# An antibody against a lipocalin-like protein

One aromatic ring, a tyrosine on a strand of the target, lies within reach of two antibody loops. The target is a lipocalin-like protein from Flavobacteriaceae, and the binder is an antibody Fv. Every structure and outcome here is a computed prediction, not an assay result.

Target: MKILGLNFFLGLTMAMAIQSCDNDDDGKGQENDITGQWHLYQRFDGDGIDPVDNGKTLTFTEENNFIDSFLPDCQGTFSMDNDTITIDMPCKDEPIQYVFSFEEMNLILVELPSTCDEGCYDIYKKK

Starting antibody: VH: EVQLQQSGAELVRPGALVKLSCKASGFPVSSKAVHWVKQRPEQGLEWIGWIIPLFGMIIYDPRFRGKASITADTSSNTAYLQLSSLTSEDAAVYYCATSDSIFILIPKYWGQGTTLTVSA VL: DIQMTQSPSSLFASLGGKVTITCKASQDVDGYVAWFQHKPGKGPRLLIHYANTLAPGIPSRFSGSGSGRDYSFSISNLEPEDIATYYCLQLKYRSTFGGGTKLEIK

In silico complex, binder last:
């Protein structure tokens, strides 16, 4: 369902209910949604998990737009396939790929190929 | 319900190789960390390493590099511990364990253990 | 590599009593410490995680505390079922168990 239809009714600027609770017992739909803003606050570096000071914010829009707060002049697009996010940015020669996982209110990203000897992952929290 | 079922007891000769298995049910092994832990009566519990199959990540305690090889097969939902060049020091009970979270890798759910005996 | 120095290595206590076990990390582990009970023939049982949080189903007579490098674990109102070996585990780095504490009740 497209929410953009609300933009044609100026009198309907009230906050939308974010009710996505699913009581389905026979099959689990995806409850986690990449849409929104995610702040980098921790990183596993192959030895341990440490805080990240002044971490970037990643924005994923419902229109499949991607924004990296460290690259404000380079808005891109993203697509998701199973457990992989592919990001196409106009300032990059090649797409960026992440393996992702949701855990509680965290988004965990692993860049492909790995930039760390024993592997690393970044931990984002929802803003 | 989360369960880990380990393979049966092994009796092996020195210098041999053995592969122990840990089959998960109630969750996909691909999305969780699976720990391996060695238990000897005089030495207590020793952490060997973990695997997070989704990330292709395997981390070892340095003392087990070259001795242990941790793998997983996501199609059978099973993690494995391979031990090479067996000696009497390798005779132990081996546990697998998994966590609810890769954010904090707490080994919360434990298998029943596999006893490895190394006979001359 | 992080050492977890667990003390004492063994304890004798009376029913209904209280015991305290300590673990000192060689570096700051920021509260990423768990405590386990281990009985022969069974897998370890998680009691406490993140230094002071009870695992589900664990009685409140078990408790944990500490920060930085220094962590404590206590059992009050000791019962016969508490005869076991107890371990700390740090989880901030490549995980390391303490040496264990064997609890016996006289």
């Amino acid at each position: 369902m497209k929410i953009l239809g609300l933009n044609f009714f100026l009198g309907l600027t009230m906050a939308m209910a974010i009710q996505s609770c699913d009581n389905d017992d026979d099959g689990k739909g995806q409850e986690n949604d990449i849409t929104g803003q995610w702040h980098l606050y921790q990183r596993f570096d192959g030895d341990g998990i440490d805080p990240v000071d002044n971490g970037k914010t990643l924005t994923f829009t419902e229109e499949n737009n991607f924004i990296d707060s460290f690259l404000p002049d380079c808005q891109g697009t993203f697509s998701m396939d199973n457990d992989t996010i592919t990001i196409d940015m106009p300032c990059k020669d090649e797409p960026i790929q992440y393996v992702f996982s949701f855990e509680e209110m965290n988004l965990i990203l692993v860049e492909l190929p790995s930039t760390c000897d024993e592997g690393c992952y970044d931990i984002y929290k929802k803003k | 319900e989360v369960q880990l079922q380990q393979s049966g007891a092994e009796l092996v000769r020195p210098g041999a190789l053995v592969k122990l298995s840990c089959k998960a049910s109630g969750f996909p092994v691909s999305s969780k960390a699976v720990h391996w832990v060695k238990q000897r009566p005089e030495q207590g519990l020793e952490w060997i390493g973990w695997i997070i199959p989704l990330f292709g990540m395997i981390i070892y305690d340095p003392r087990f590099r070259g001795k242990a090889s941790i793998t997983a097969d996501t199609s059978s939902n099973t993690a494995y511990l391979q031990l090479s060049s067996l000696t009497s020091e390798d005779a132990a009970v081996y546990y697998c364990a998994t966590s609810d979270s890769i954010f904090i890798l707490i080994p919360k759910y434990w298998g029943q253990g596999t006893t490895l005996t190394v006979s001359a | 590599d992080i050492q977890m120095t667990q003390s004492p290595s063994s304890l004798f206590a009376s029913l209904g009593g209280k015991v305290t076990i300590t673990c000192k990390a060689s570096q700051d582990v920021d509260g990423y410490v768990a405590w386990f009970q281990h009985k022969p023939g069974k897998g370890p049982r998680l009691l406490i995680h993140y230094a002071n949080t009870l695992a589900p189903g664990i009685p409140s007579r078990f408790s944990g505390s500490g920060s930085g490098r220094d962590y404590s674990f206590s059992i009050s109102n000791l019962e016969p079922e508490d005869i076991a070996t107890y371990y700390c585990l740090q989880l901030k780095y490549r995980s390391t168990f303490g040496g264990g504490t064997k609890l016996e009740i006289k």

Numbering runs sequentially along each chain. Each round alters the template, the best design so far, and is compared with it.

## The heavy chain over Phe44 and Tyr121

Q: What happens in CDR-H2 with leucine in place of heavy-chain Trp50 and isoleucine in place of Phe55?

A: The variant is predicted to bind far more weakly. In the template, Trp50 rests against target Phe44, while Phe55 covers target Val99, Ser101, Ile108, Val110 and Tyr121. Smaller side chains may fill these surfaces poorly, but the variant finds no reliable placement to show it.

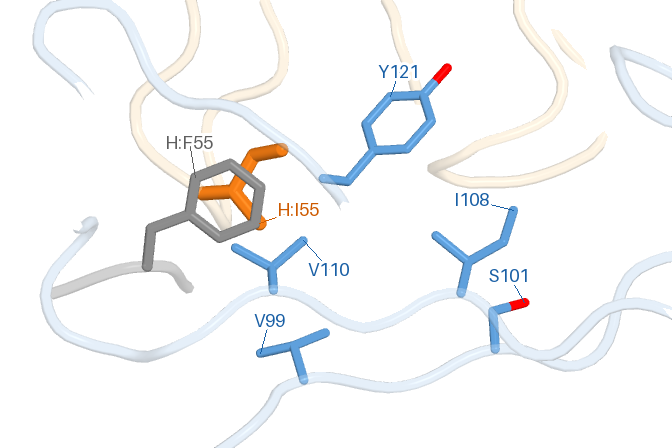
Isoleucine in place of heavy-chain Phe55 near target Val99, Ile108 and Tyr121, with the old side chain gray, the new orange and the target blue. Dashes in these pictures mark polar contacts in a single prediction; the text follows the consensus of the predictions, so the two can differ.

Q: And leucine in place of heavy-chain Trp50 with methionine in place of Ile102, in CDR-H3?

A: Again, far weaker binding is predicted. Ile102 lies against target Glu103 and Ile108, and makes backbone hydrogen bonds with Glu103 and Tyr121. The new complex is too uncertain to read, though the recurring loss of Trp50 is a suspect.

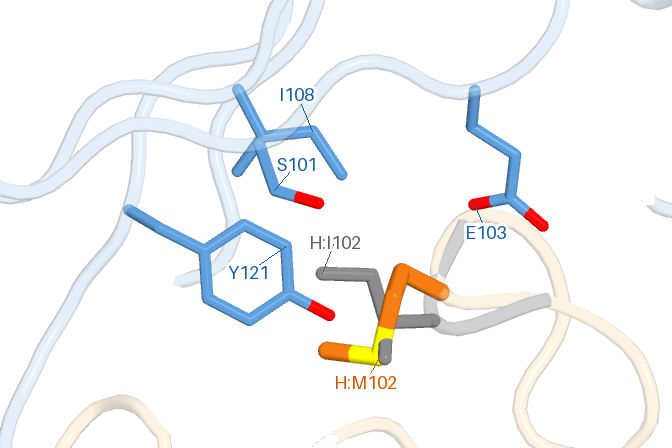
Methionine in place of heavy-chain Ile102, near target Glu103, Ile108 and Tyr121.

Q: What about tyrosine in place of heavy-chain Met57 and aspartate in place of Leu105?

A: This pair is predicted to bind much more weakly, with no settled pose. Met57 fits against target Phe44, Gly119, Cys120 and Tyr121, and Leu105 grazes Tyr121. A rigid ring might crowd that space, or aspartate might be costly to bury.

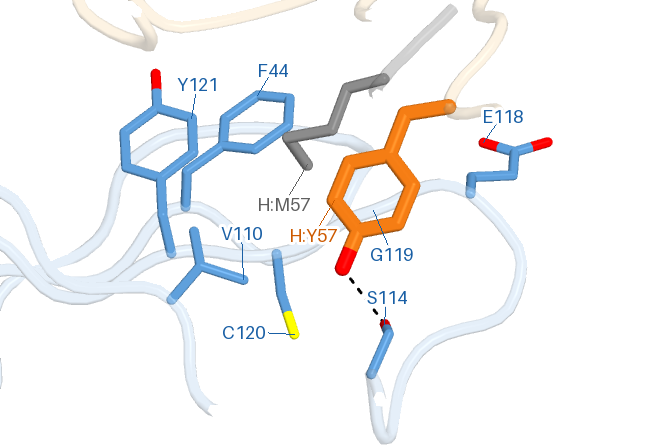
Tyrosine in place of heavy-chain Met57, near target Phe44, Cys120 and Tyr121.

Q: How does asparagine in place of heavy-chain Met57 fare, with serine in place of light-chain Tyr93?

A: Predicted binding is far weaker, and the position of the antibody is uncertain. Tyr93, in CDR-L3, leans on target Asp47 in the template. Both replacements are small and polar, so they probably sacrifice packing surface.

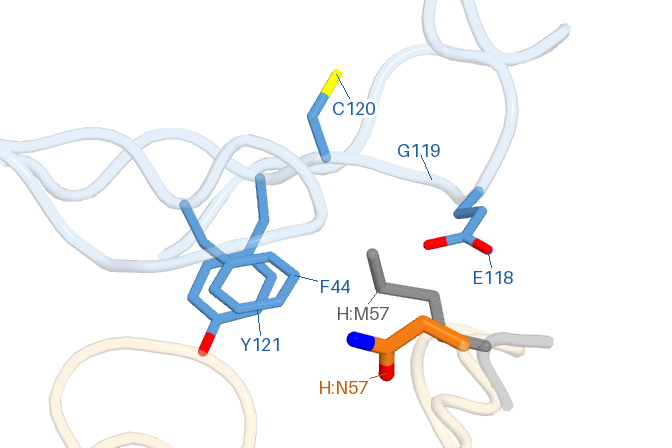
Asparagine in place of heavy-chain Met57, overlaid on the template's pose near target Phe44 and Tyr121.

## The light chain at the acidic turn

Q: What follows from alanine in place of light-chain Leu91 and arginine in place of Lys92?

A: The antibody is predicted to bind more tightly, and becomes the template. Neither residue at 91 contacts the target steadily. Arg92 retains lysine's salt bridge to target Asp50 and its hydrogen bond to the Ile49 backbone. However, a backbone-to-backbone bond with Ile49 disappears, as does heavy-chain Ile102's packing against target Glu103. Arginine's broad charged group may suit this acidic spot, but the contacts do not explain the gain.

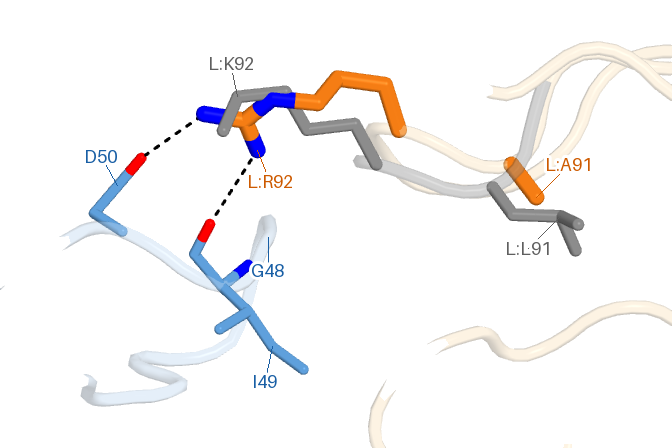
Arginine in place of light-chain Lys92 and alanine in place of Leu91, near target Ile49 and Asp50.

Q: Next, what of isoleucine in place of heavy-chain Trp50 and leucine in place of light-chain Tyr93?

A: Together they are predicted to bind far more weakly. The rings that meet target Phe44 and Asp47 are both gone, and no dependable pose emerges. Hydrophobic character alone may not substitute for their broad, flat faces.

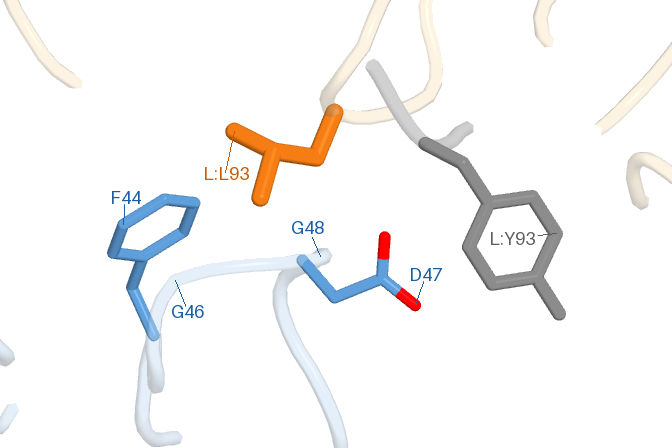
Leucine in place of light-chain Tyr93, overlaid on the template's pose near target Asp47.

Q: Suppose the heavy chain takes isoleucine in place of Leu54, methionine in place of Phe55 and valine in place of Ile102, and the light chain aspartate in place of Arg92?

A: Much weaker binding is predicted, without a trustworthy structure. Aspartate would face target Asp50, plausibly turning attraction into repulsion. The other changes reshape Leu54, which touches target Asp83 and Val99, and shrink two residues that meet Ile108, so the blame cannot be assigned.

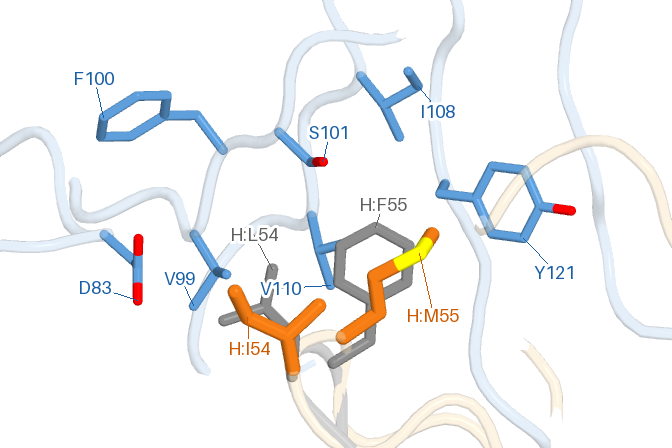
Methionine in place of heavy-chain Phe55 and isoleucine in place of Leu54, overlaid on the template's pose near target Asp83, Val99 and Ile108.

## CDR-H2 along the strands

Q: What comes of isoleucine in place of heavy-chain Met57 and leucine in place of Ile102?

A: This design is predicted to bind more tightly, and both changes enter the template. Ile57 keeps target Gly119 and Cys120 but releases Phe44 and Tyr121. Leu102 preserves the backbone hydrogen bonds and the Ile108 contact, while its packing against Tyr121 lapses. Heavy-chain Ile52 now meets that ring. The benefit may be a better fit among hydrophobic neighbours, though neither change is tested alone.

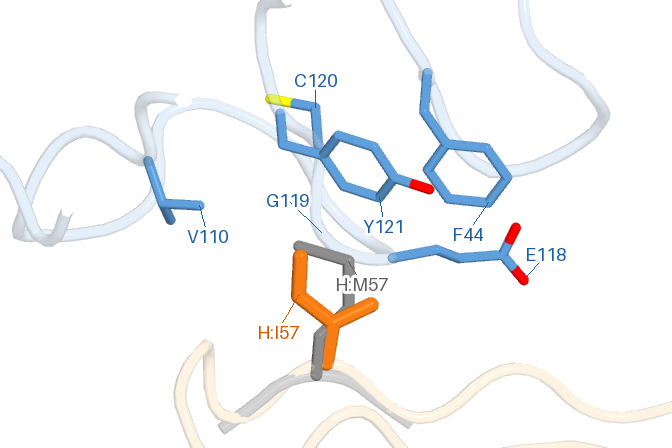
Isoleucine in place of heavy-chain Met57, near target Gly119, Cys120 and Tyr121.

Q: How about tyrosine in place of heavy-chain Leu54, methionine in place of Phe55 and glycine in place of Ser101, plus lysine in place of light-chain Arg92?

A: The combination is predicted to bind far more weakly and has no clear pose. Glycine cannot make serine's side-chain hydrogen bond to target Glu103, and the Val99 patch loses the phenylalanine while gaining bulk next door. Lys92 already bridges to Asp50 in the starting design, making the heavy-chain changes likelier causes.

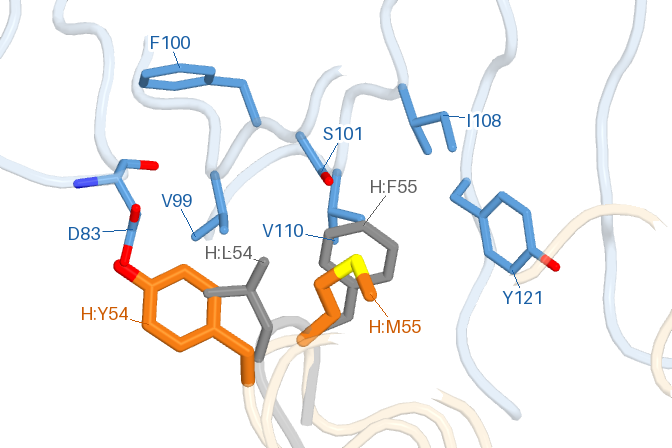
Methionine in place of heavy-chain Phe55 and tyrosine in place of Leu54, overlaid on the template's pose near target Asp83, Val99 and Ile108.

## CDR-H3 and the Glu103 edge

Q: What results from glutamate in place of heavy-chain Ser101 and leucine in place of Phe103?

A: Predicted binding is about the same, so the template stands. Glu101 gives up the hydrogen bond to target Glu103 and sits near the like charge of Glu104. Leu103 keeps phenylalanine's contacts with target Glu103, Asn106 and Ile123, adding Ile108 and a backbone hydrogen bond to Glu103. Heavy-chain Ile52 leaves Tyr121. Gains and losses may cancel.

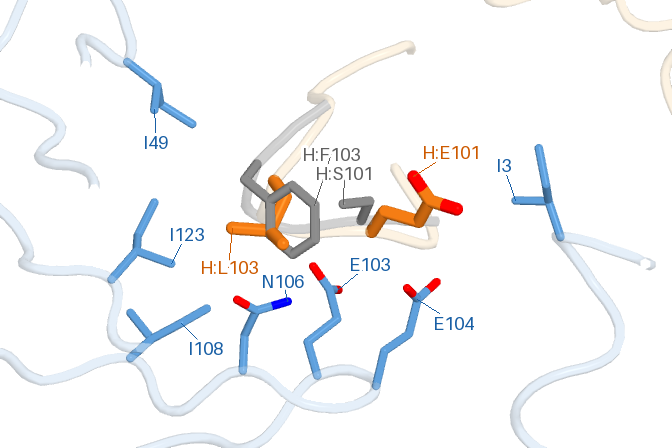
Leucine in place of heavy-chain Phe103 and glutamate in place of Ser101, near target Glu103, Glu104 and Ile123.

Q: And heavy-chain serine in place of Pro28, isoleucine in place of Ala33, threonine in place of Ser101 and leucine in place of Phe103?

A: Tighter binding is predicted, and all four join the template. In CDR-H1, position 28 still has no steady contact, and Ile33 only brushes target Tyr121. Thr101 keeps the hydrogen bond to target Glu103, while Leu103 retains just Ile123.

Nearby, heavy-chain Leu102 regains Tyr121, Leu105 reaches Phe44, and Phe55 trades target Ser101 and Tyr121 for Phe100. Compared with the previous round, a hydroxyl at 101 looks preferable to an acid, but the CDR-H1 changes could also contribute.

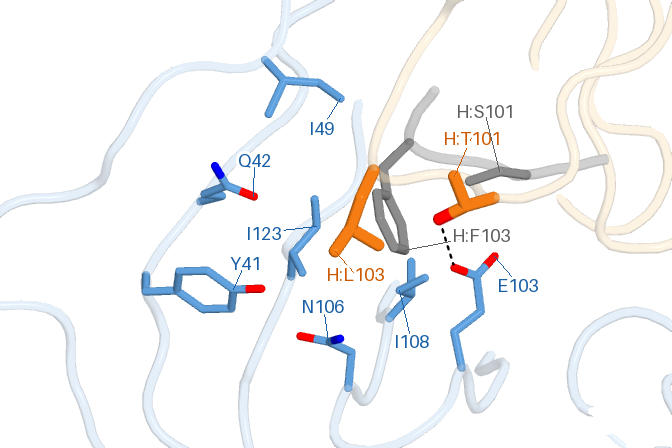
Leucine in place of heavy-chain Phe103 and threonine in place of Ser101, near target Glu103 and Ile123.

Q: What if the heavy chain has glycine in place of Ile33, leucine in place of Phe55, phenylalanine in place of Leu102 and arginine in place of Leu105?

A: It is predicted to bind far more weakly. The pose shifts, and Gly33 has no steady contact. Leu55 loses target Val99 and Phe100 while reaching Tyr121, Phe102 lacks the backbone hydrogen bonds to Glu103 and Tyr121, and Arg105 keeps Phe44 but drops Ile49. A new salt bridge from heavy-chain Lys32 to target Glu103 apparently cannot compensate.

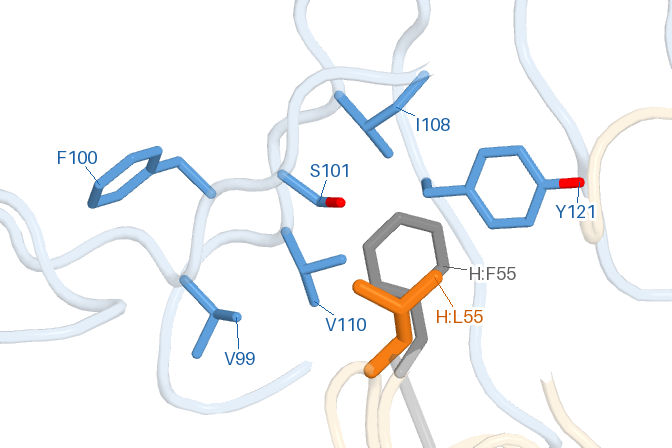
Leucine in place of heavy-chain Phe55, near target Val99, Phe100 and Tyr121.

Q: What about heavy-chain asparagine in place of Ser31, threonine in place of Ile58, glutamate in place of Leu103 and aspartate in place of Ile104?

A: The variant is predicted to bind more weakly. Positions 31 and 58 only skim the target, before and after. The new glutamate abandons target Ile123 and merely grazes Ile49, while the aspartate loses isoleucine's light touch on Ile49. Two acids probably suit these hydrophobic spots poorly on an already acidic surface.

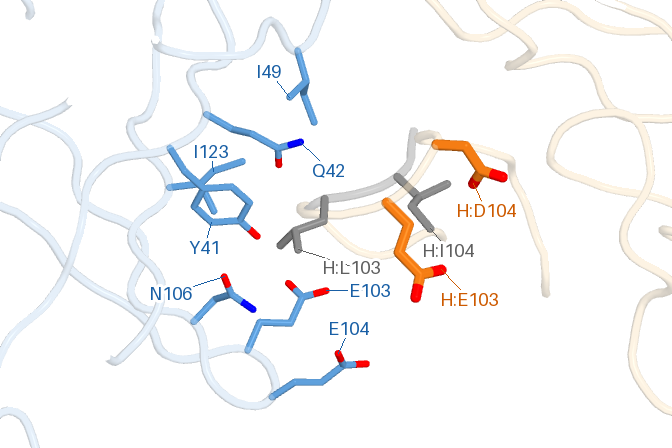
Glutamate in place of heavy-chain Leu103 and aspartate in place of Ile104, near target Ile49, Glu103 and Ile123.

Q: How does the antibody fare with isoleucine in place of both heavy-chain Ser28 and Trp50, methionine in place of Leu103, and glutamate in place of light-chain Tyr93?

A: Its predicted binding is far weaker. Ile28 stays clear of the target, Ile50 fails to hold Phe44, and Met103 loses Ile123. Glu93 still lies against target Asp47, now acid against acid. Heavy-chain Ile59 also loses target Glu118, and Phe55 swaps Phe100 for Tyr121. The vacated contact at 50 fits the idea that this position needs a large ring.

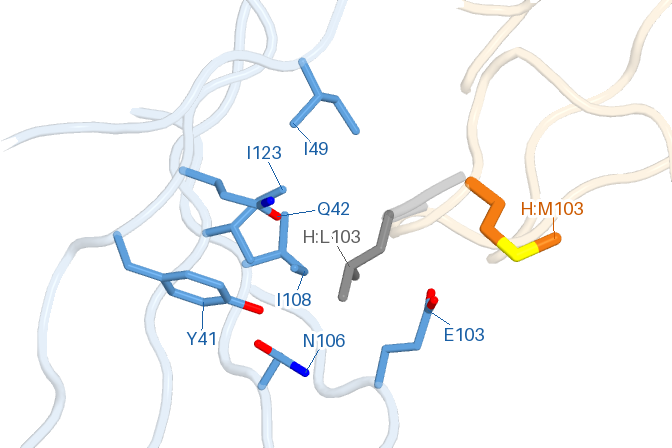
Methionine in place of heavy-chain Leu103, near target Asn106 and Ile123.

## The whole interface

The best design carries heavy-chain Ser28, Ile33, Ile57, Thr101, Leu102 and Leu103, with light-chain Ala91 and Arg92. It is predicted to bind far more tightly than the starting antibody.

Final antibody: VH: EVQLQQSGAELVRPGALVKLSCKASGFSVSSKIVHWVKQRPEQGLEWIGWIIPLFGIIIYDPRFRGKASITADTSSNTAYLQLSSLTSEDAAVYYCATSDTLLILIPKYWGQGTTLTVSA VL: DIQMTQSPSSLFASLGGKVTITCKASQDVDGYVAWFQHKPGKGPRLLIHYANTLAPGIPSRFSGSGSGRDYSFSISNLEPEDIATYYCLQARYRSTFGGGTKLEIK

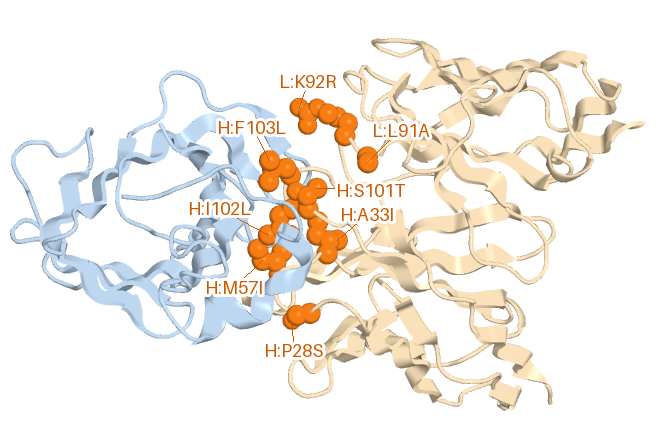
The final complex, with the target pale blue, the antibody pale orange and the changed side chains as orange spheres.

The predictions favor heavy-chain aromatics on the target's strands: Trp50 on Phe44, and Phe55 on Val99, Phe100, Ile108 and Val110. Every variant replacing either fares far worse, although always alongside other changes. Around them, aliphatic side chains at heavy-chain 52, 54, 57, 59, 102, 103 and 105 cover Tyr121, Ile123 and the surrounding surface. Target Glu103 takes a hydrogen bond from a small hydroxyl residue at 101 and, with Tyr121, backbone bonds from 102.

At the acidic rim, the predictions favor positive charge: light-chain Arg92 for target Asp50, light-chain Arg94 for Asp47 and Glu118, and heavy-chain Arg65 for Glu118. Light-chain Tyr93 is best kept against Asp47. They argue against shrinking the rings at heavy-chain 50 and 55, putting acids at light-chain 92 or 93, and adding charge to the hydrophobic stretch at heavy-chain 103 to 105.